Engineer: The target is the bacterial 5-oxoprolinase subunit PxpB: MPVFYNGDDLAYVAQYNGLTEEEVIHIHSAPEYRVYMIGFVPGFPYLGGMDSRIATARKEVPRLKIEAGAVGIAGQQTGVYPIATPGGWQIIGHTPLQLFDLKREKPSLLEVGDLVCFVPITYDEFVQLKAASYGH

The starting binder is a nanobody: QVQLVESGGGLVQPGGSLRLSCVASGFTSTTYAVNWFRQAPGKEREFVAGVSQSLGLTYYADSVKGRFTVSRDDAKNTVYLQMNSLKPEDTGVYYCKRSDVDYFAALWGQGTQVTVSS

Predicted starting complex, target first:
């Protein structure tokens, strides 16, 4: 799963854990994750296997709107917002992939038991991949 | 068919050096990261070092910083792990793992044995 690590909370997660932003990106993207649950909203994957060195508590005051594709950390968990919704997860990046689409044969991109790797990408790669994912 | 093949392992004395290679074949994407892991007998697989192709960034586990260096040869589709000042604690099977934009799951090599004699 490609991720542009441009999240507004990336610097906070780094500072909270005594790390650089680059270290957070590597620590988050190095493991192979497993989807252990899909819930909260349609297609929201809860991922197991996050390294505890980047664990960061939820925001005290949730954001009113988190964009679809936002990659987040909450406590010992990481996941991806499939649709725009309010939320308190620390946002570290965005994927250009569409995790939930009713128009697809299989609406949810991910299922329980799937293995997922994150691939750090540039802004230009994000734009190109997003155009391909959304049919242009 | 996509494939990762590690090579360059062997038996070496403490303080010695080895260079591991991770050769990729069949991949069409240039958007990827490669991470080296190692596993000693009876232990869990642990992160060693990695490189993000797109970001041009490298990262090292604290236990290997200053001793190990990751590098790339894009013309050969190869990622190298240069291991200097080897210690008995570095003994294990070394795996390369590729996280590629075209695949959700990781792609793993078969591993190469590194043995540092005590």
């Amino acid at each position: 799963m490609p991720v542009f690590y441009n999240g507004d909370d990336l610097a906070y997660v780094a500072q909270y854990n005594g790390l650089t932003e680059e270290e957070v990106i590597h620590i988050h993207s190095a493991p192979e994750y497993r989807v252990y649950m899909i819930g909260f909203v349609p297609g929201f994957p809860y991922l197991g296997g996050m390294d505890s060195r980047i664990a960061t508590a939820r925001k005290e005051v949730p954001r009113l709107k988190i964009e679809a594709g936002a990659v987040g950390i909450a406590g010992q968990q990481t996941g991806v917002y499939p649709i725009a919704t309010p939320g308190g997860w620390q946002i570290i990046g965005h994927t250009p992939l569409q995790l939930f689409d009713l128009k697809r044969e299989k609406p949810s991109l991910l299922e329980v038991g799937d293995l997922v790797c994150f691939v750090p990408i540039t802004y230009d790669e994000f734009v190109q991949l997003k155009a391909a994912s959304y049919g242009h | 068919q996509v494939q990762l093949v590690e090579s360059g392992g062997g038996l070496v004395q403490p303080g010695g050096s080895l260079r591991l290679s991770c050769v990729a074949s069949g991949f069409t994407s240039t958007t990827y990261a490669v991470n080296w892991f190692r596993q000693a007998p009876g232990k869990e697989r642990e992160f060693v070092a990695g490189v993000s192709q797109s970001l041009g960034l490298t990262y090292y586990a604290d236990s290997v910083k200053g001793r190990f260096t990751v590098s790339r040869d894009d013309a050969k589709n190869t990622v190298y792990l240069q291991m200097n000042s080897l210690k008995p604690e570095d003994t294990g099977v070394y795996y390369c793992k590729r996280s590629d934009v075209d695949y959700f799951a990781a792609l793993w090599g078969q591993g190469t044995q590194v043995t540092v004699s005590s």

How does it sit?

Analyst: Both the structures and the verdicts on binding are computed, not measured. Numbering is sequential along each chain, without an antibody scheme. In CDR3, Phe104 pairs backbones with target Cys117 and rests against target Leu97 and Leu109. Binder Thr31 and Ser54 hydrogen-bond to target Glu125, binder Leu55 covers target Pro120, and binder Leu57 and Tyr59 lie along the target helix bearing Glu22 and His26.

Engineer: Binder Ala33 grazes target Val119 and Pro120, Leu57 meets target Glu22, and Ala106 contacts target Glu32, including a backbone hydrogen bond. Which better describes the Ala33Arg, Leu57Asn, Ala106Arg variant: stronger than the start, or weaker?

Analyst: Much weaker, by prediction, with no reliable pose. Two long, charged arginines may not fit where alanines sat.

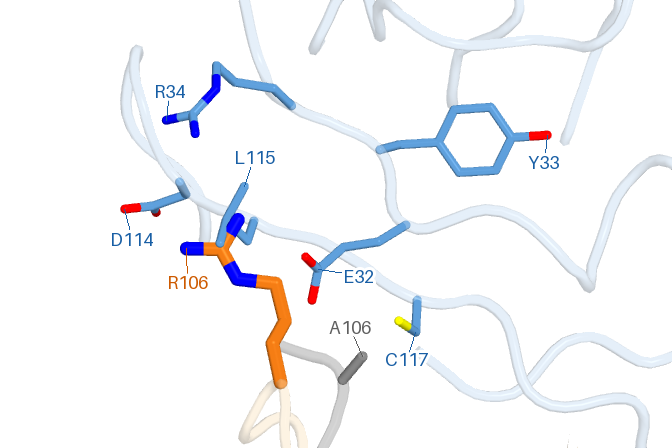
Ala106Arg overlaid on the earlier pose near target Glu32 and Cys117, with the old side chain gray, the new orange and target residues blue. Dashes in these pictures mark polar contacts in a single prediction; the description keeps to bonds found in a majority of the models.

Engineer: Binder Thr31 bonds to target Glu125, Tyr59 contacts target Glu23, His26, Ile27 and Arg53, and Phe104 meets target Leu97, Leu109 and Cys117. What would you expect from Thr31Asn, Tyr59Asn and Phe104Ile?

Analyst: Expect far weaker binding. No convincing complex emerges, perhaps because losing two aromatic rings removes too much packing surface.

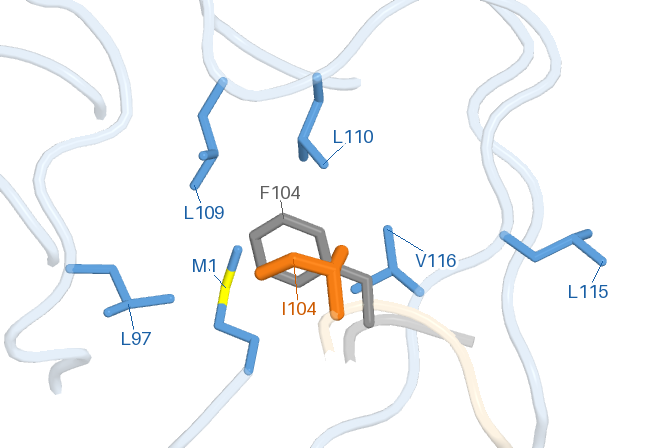
Phe104Ile beside target Leu97, Leu109 and Leu110.

Engineer: Flanking binder Phe104 and its leucine contacts, Tyr103 brushes target Met1, and Ala105 skims target Glu32, Leu115 and Cys117. Is Tyr103Arg, Phe104Leu, Ala105Gly an upgrade?

Analyst: Yes, a large predicted upgrade, and it becomes the parent sequence. Leu104 settles against target Leu110 and keeps its backbone bond, while Arg103 and Gly105 touch only lightly. Binder Val101 trades target Leu129 for Val119, and Ala106 loses its packing against target Glu32. A smaller hydrophobe beside a flexible glycine may seat the loop better, though no single mutation can take credit.

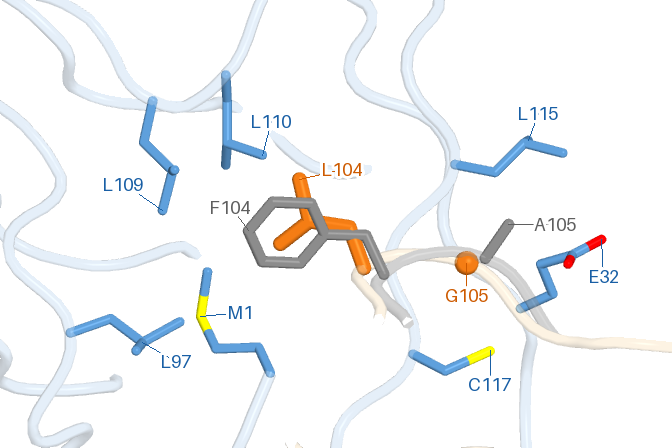
Phe104Leu and Ala105Gly near target Leu110, Leu115 and Cys117.

Engineer: Binder Ala33 and Asp100 just reach target Val119, and Gly105 skims target Leu115 and Cys117. Is it true that Ala33Trp, Asp100Val and Gly105Tyr would leave binding unaffected?

Analyst: No, predicted binding drops sharply, and the binder's placement is uncertain. Light contact need not mean spare room, and the new rings may collide with the target strand.

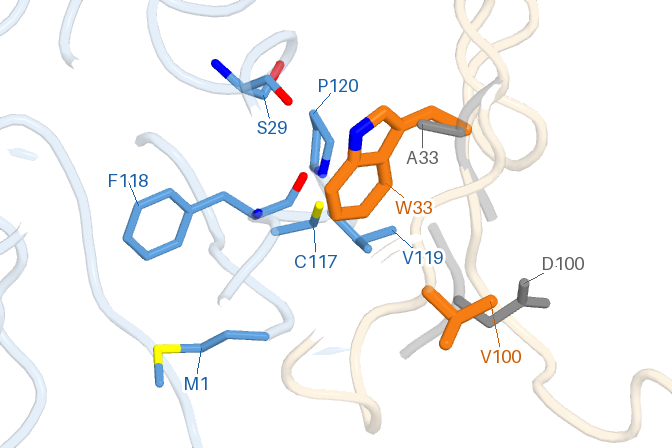
Ala33Trp and Asp100Val overlaid on the earlier pose near target Val119 and Pro120.

Engineer: Binder Leu57 meets target Glu22, Tyr59 now contacts target His26 and Ala30, and Ser99 grazes target Cys117 and Val119. Is Leu57Arg, Tyr59Arg, Ser99Arg predicted to improve on the parent sequence?

Analyst: No, a big step backward, without a dependable pose. Despite the target's nearby glutamates, three arginines may cost too much to accommodate and strip of water.

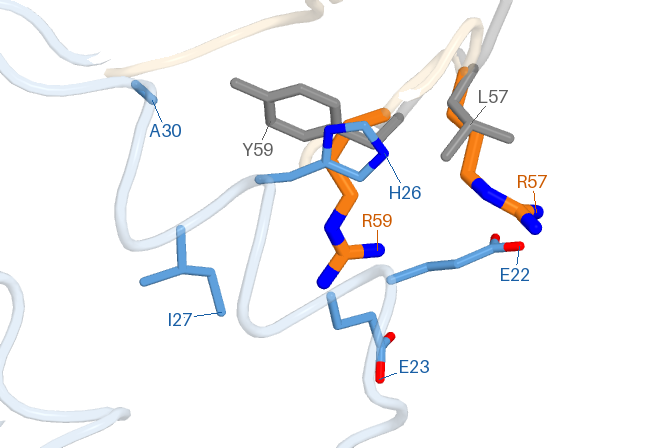
Tyr59Arg and Leu57Arg overlaid on the earlier pose near target Glu22, Glu23 and His26.

Engineer: Binder Ala33 brushes target Pro120, Ser54 bonds to target Glu125, and Leu104 rests on target Leu110. Does binding get worse or better with Ala33Thr, Ser54Phe and Leu104Ala?

Analyst: Much worse, the prediction says, and it offers no trustworthy contacts. Phenylalanine cannot replace serine's hydrogen bond, and alanine probably falls short of the target's leucines.

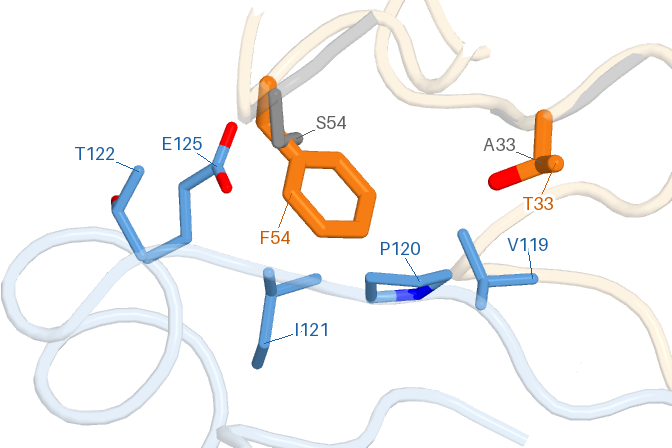
Ser54Phe and Ala33Thr overlaid on the earlier pose near target Pro120 and Glu125.

Engineer: Binder Tyr59 hydrogen-bonds to the backbone of target His26, Ser99 grazes target Cys117, and Val101 contacts target Pro2 and Val119. Is Tyr59Trp, Ser99Thr, Val101Leu stronger or weaker than the parent sequence?

Analyst: Far weaker, as modelled. Trp59 still leans on target His26 but lacks the hydrogen bond. Thr99 presses against target Cys117, Leu101 reaches target Pro2 and Leu129, and binder Leu104 loses target Leu110. Enlarging all three side chains may push the binder out of its seat.

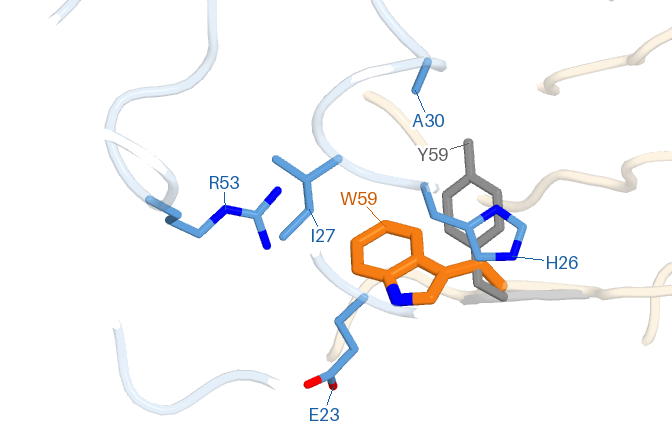
Tyr59Trp near target His26, Ala30 and Arg53.

Engineer: Binder Leu55 covers target Pro120, Tyr59 holds target His26, and Ala106's backbone bonds to target Glu32. What would you expect from Leu55Asn, Tyr59Leu and Ala106Val?

Analyst: Expect much weaker binding, with no settled arrangement. Polar asparagine probably suits the proline ring poorly, and leucine lacks tyrosine's hydroxyl.

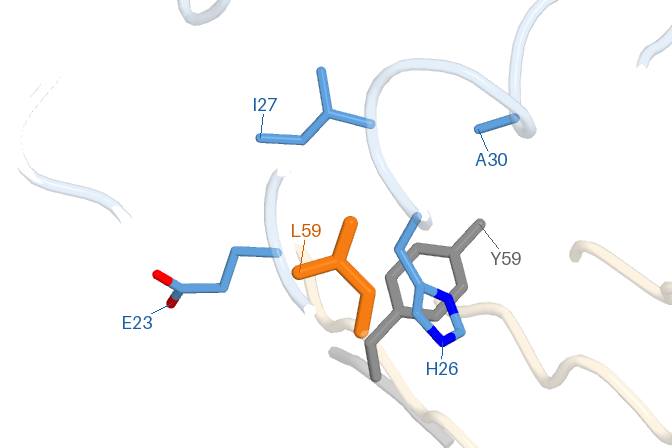
Tyr59Leu beside target His26 and Ala30.

Engineer: Binder Leu55 sits on target Pro120, while Asp100 and Gly105 lightly touch target Val119 and Leu115, respectively. Is Leu55Asp, Asp100Ile, Gly105Tyr an upgrade?

Analyst: No, a steep predicted downgrade that cannot be placed reliably. Burying a charge against proline could be costly, and tyrosine may crowd CDR3.

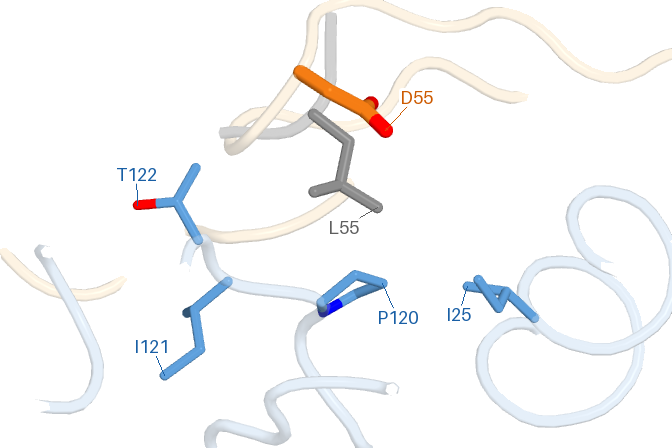
Leu55Asp overlaid on the earlier pose near target Ile25 and Pro120.

Engineer: Binder Ser52 grazes target Pro120, Leu57 meets target Glu22, and Leu104 contacts target Leu110. Would Ser52Asn, Leu57Arg and Leu104Phe leave binding unaffected?

Analyst: No, computed binding falls a long way. Yet Asn52 bonds to the backbone of target Pro120, Arg57 forms a salt bridge with target Glu22, and Phe104 touches target Met1, Leu97, Leu109 and Leu110 while keeping its backbone bond. These contacts do not explain the loss, so a richer-looking interface can mislead.

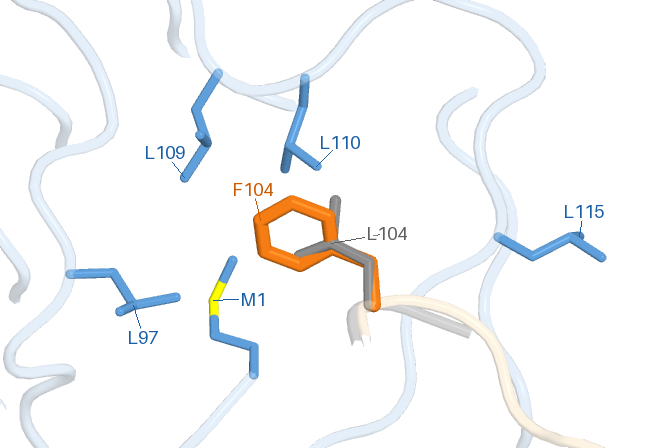
Leu104Phe among target Met1, Leu97, Leu109 and Leu110.

Engineer: Binder Leu55 covers target Pro120, Tyr59 lies against target His26 and Ala30, and Gly105 skims target Cys117. Is Leu55Tyr, Tyr59Ser, Gly105Ile predicted to be an improvement?

Analyst: No, a major step backward, with no credible pose. Serine likely gives up the helix packing, while branched isoleucine may restrict the backbone that glycine left flexible.

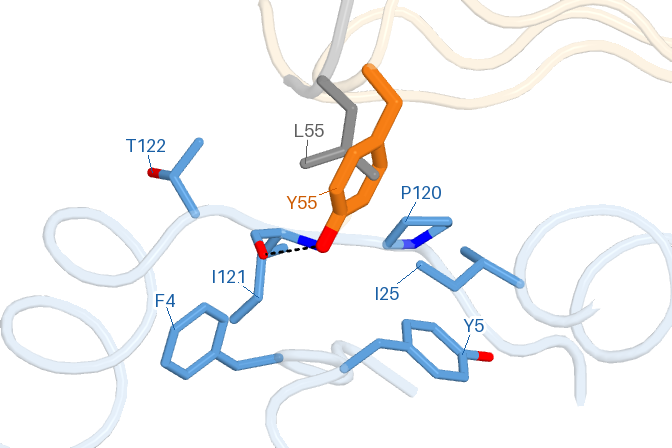
Leu55Tyr near target Ile25, Pro120 and Thr122.

Engineer: Binder Ala33 and Ser99 brush target Val119, and Arg103 just reaches target Met1. Does binding get worse or better with Ala33Tyr, Ser99Pro and Arg103Asn?

Analyst: Far worse, by prediction, and the complex is poorly defined. Tyrosine may overfill position 33, and proline could distort CDR3.

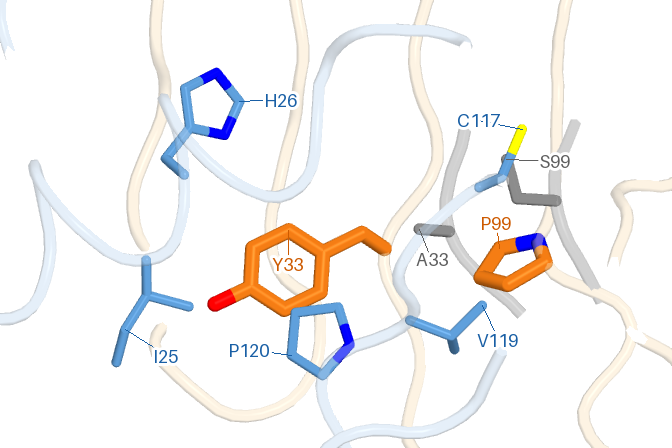
Ala33Tyr and Ser99Pro near target Cys117, Val119 and Pro120.

Engineer: Binder Tyr32 grazes target Val119, Leu104 holds target Leu110 and Cys117, and Gly105 skims target Glu32. Which describes Tyr32Leu, Leu104Ile, Gly105Lys: a stronger binder or a weaker one?

Analyst: A much weaker one, as computed, with no clear docking. Branching near the backbone at 104 and a long side chain at 105 may disturb the pairing with the target strand.

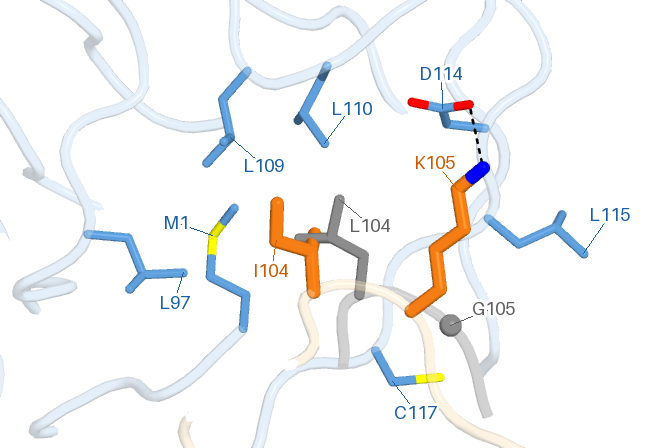
Leu104Ile and Gly105Lys near target Leu110, Leu115 and Cys117.

Engineer: Binder Thr31 bonds to target Glu125, Ser99 grazes target Cys117, and Val101 rests on target Pro2 and Val119. What would you expect from Thr31Ile, Ser99Ala and Val101Ala?

Analyst: Expect stronger binding, making this the new parent sequence. Ile31 packs against target Glu125 in place of the hydrogen bond, Ala99 nestles against target Cys117, and Ala101 keeps only light contact. Binder Arg103 gains a backbone-to-backbone bond with target Met1. Smaller side chains may let CDR3 draw closer, though the three effects cannot be separated.

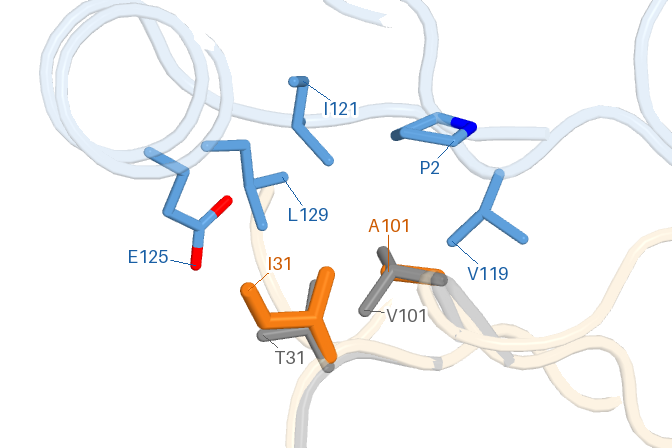
Thr31Ile and Val101Ala near target Pro2, Val119 and Glu125.

Engineer: Binder Leu57 meets target Glu22, Lys97 bonds to the backbone of target Ala30, and Leu104 contacts target Leu109 and Leu110 and pairs with Cys117. Is Leu57Ile, Lys97Pro, Leu104Pro an upgrade?

Analyst: No, a severe predicted downgrade, lacking a reliable pose. Proline has neither lysine's amine nor a backbone amide hydrogen, so both anchors are probably compromised.

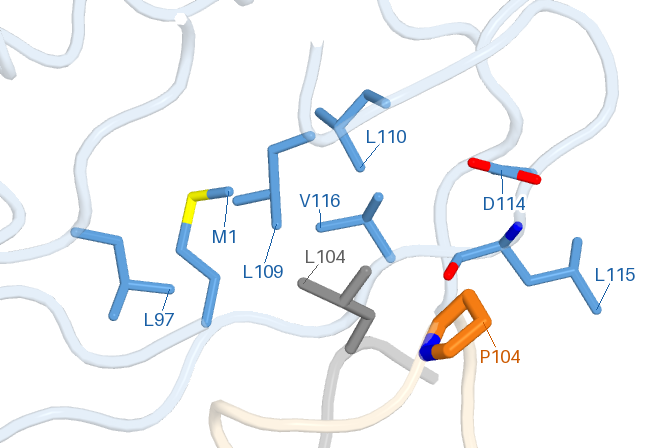
Leu104Pro overlaid on the earlier pose near target Leu109 and Leu110.

Engineer: Binder Ile31 and Ser54 both contact target Glu125, and Asp100 brushes target Met1 and Val119. Is it true that Ile31Tyr, Ser54Asp and Asp100Arg would leave binding unaffected?

Analyst: No, modelled binding drops heavily, and no dependable complex forms. Aspartate likely repels target Glu125, and the two larger residues may add crowding.

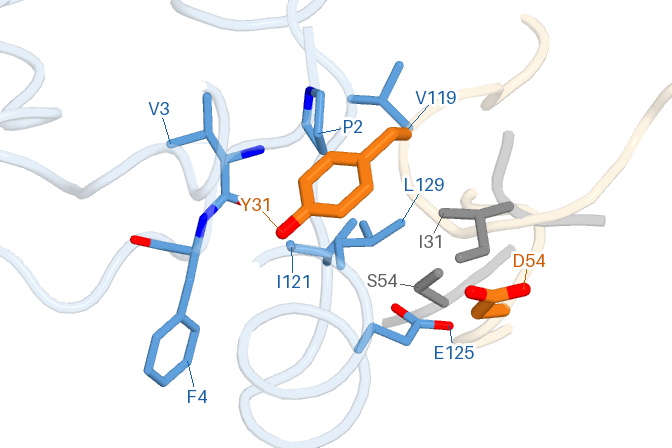
Ile31Tyr and Ser54Asp overlaid on the earlier pose near target Ile121, Glu125 and Leu129.

Engineer: Which design comes out best?

Analyst: The one carrying Thr31Ile, Ser99Ala, Val101Ala, Tyr103Arg, Phe104Leu and Ala105Gly, with a confidently modelled interface and far better predicted binding than the start: QVQLVESGGGLVQPGGSLRLSCVASGFTSTIYAVNWFRQAPGKEREFVAGVSQSLGLTYYADSVKGRFTVSRDDAKNTVYLQMNSLKPEDTGVYYCKRADADRLGALWGQGTQVTVSS

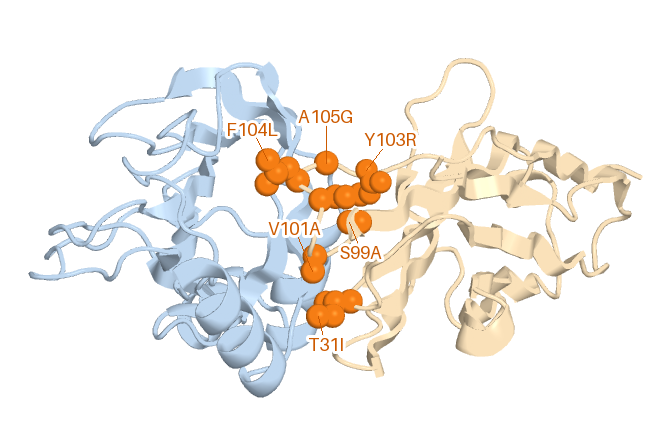
The final complex, with the target pale blue, the binder pale orange and side chains differing from the start as orange spheres.

Engineer: What does this target want from a binder?

Analyst: The predictions favor a slim CDR3 that binds largely through its backbone. Binder Arg103, Leu104, Gly105 and Ala106 hydrogen-bond this way to target Met1, Cys117, Leu115 and Glu32, respectively. Leucine at 104 suits target Leu109 and Leu110, with small residues favored at binder positions 33, 99, 101, 105 and 106.

Around that core, they favor binder Ile31 and the Ser54 hydroxyl at target Glu125, hydrophobic Leu55 on target Pro120, Leu57 by target Glu22, and aromatic Tyr59 on target His26. Binder Asn35, Phe47 and Lys97 hold target Ala30, and Trp108 bonds to target Glu32.

They disfavor bulk at the binder's small positions, prolines in CDR3, acids at 54 or 55, and replacing Tyr59. Since every variant combines mutations, each preference is an inference from those combinations.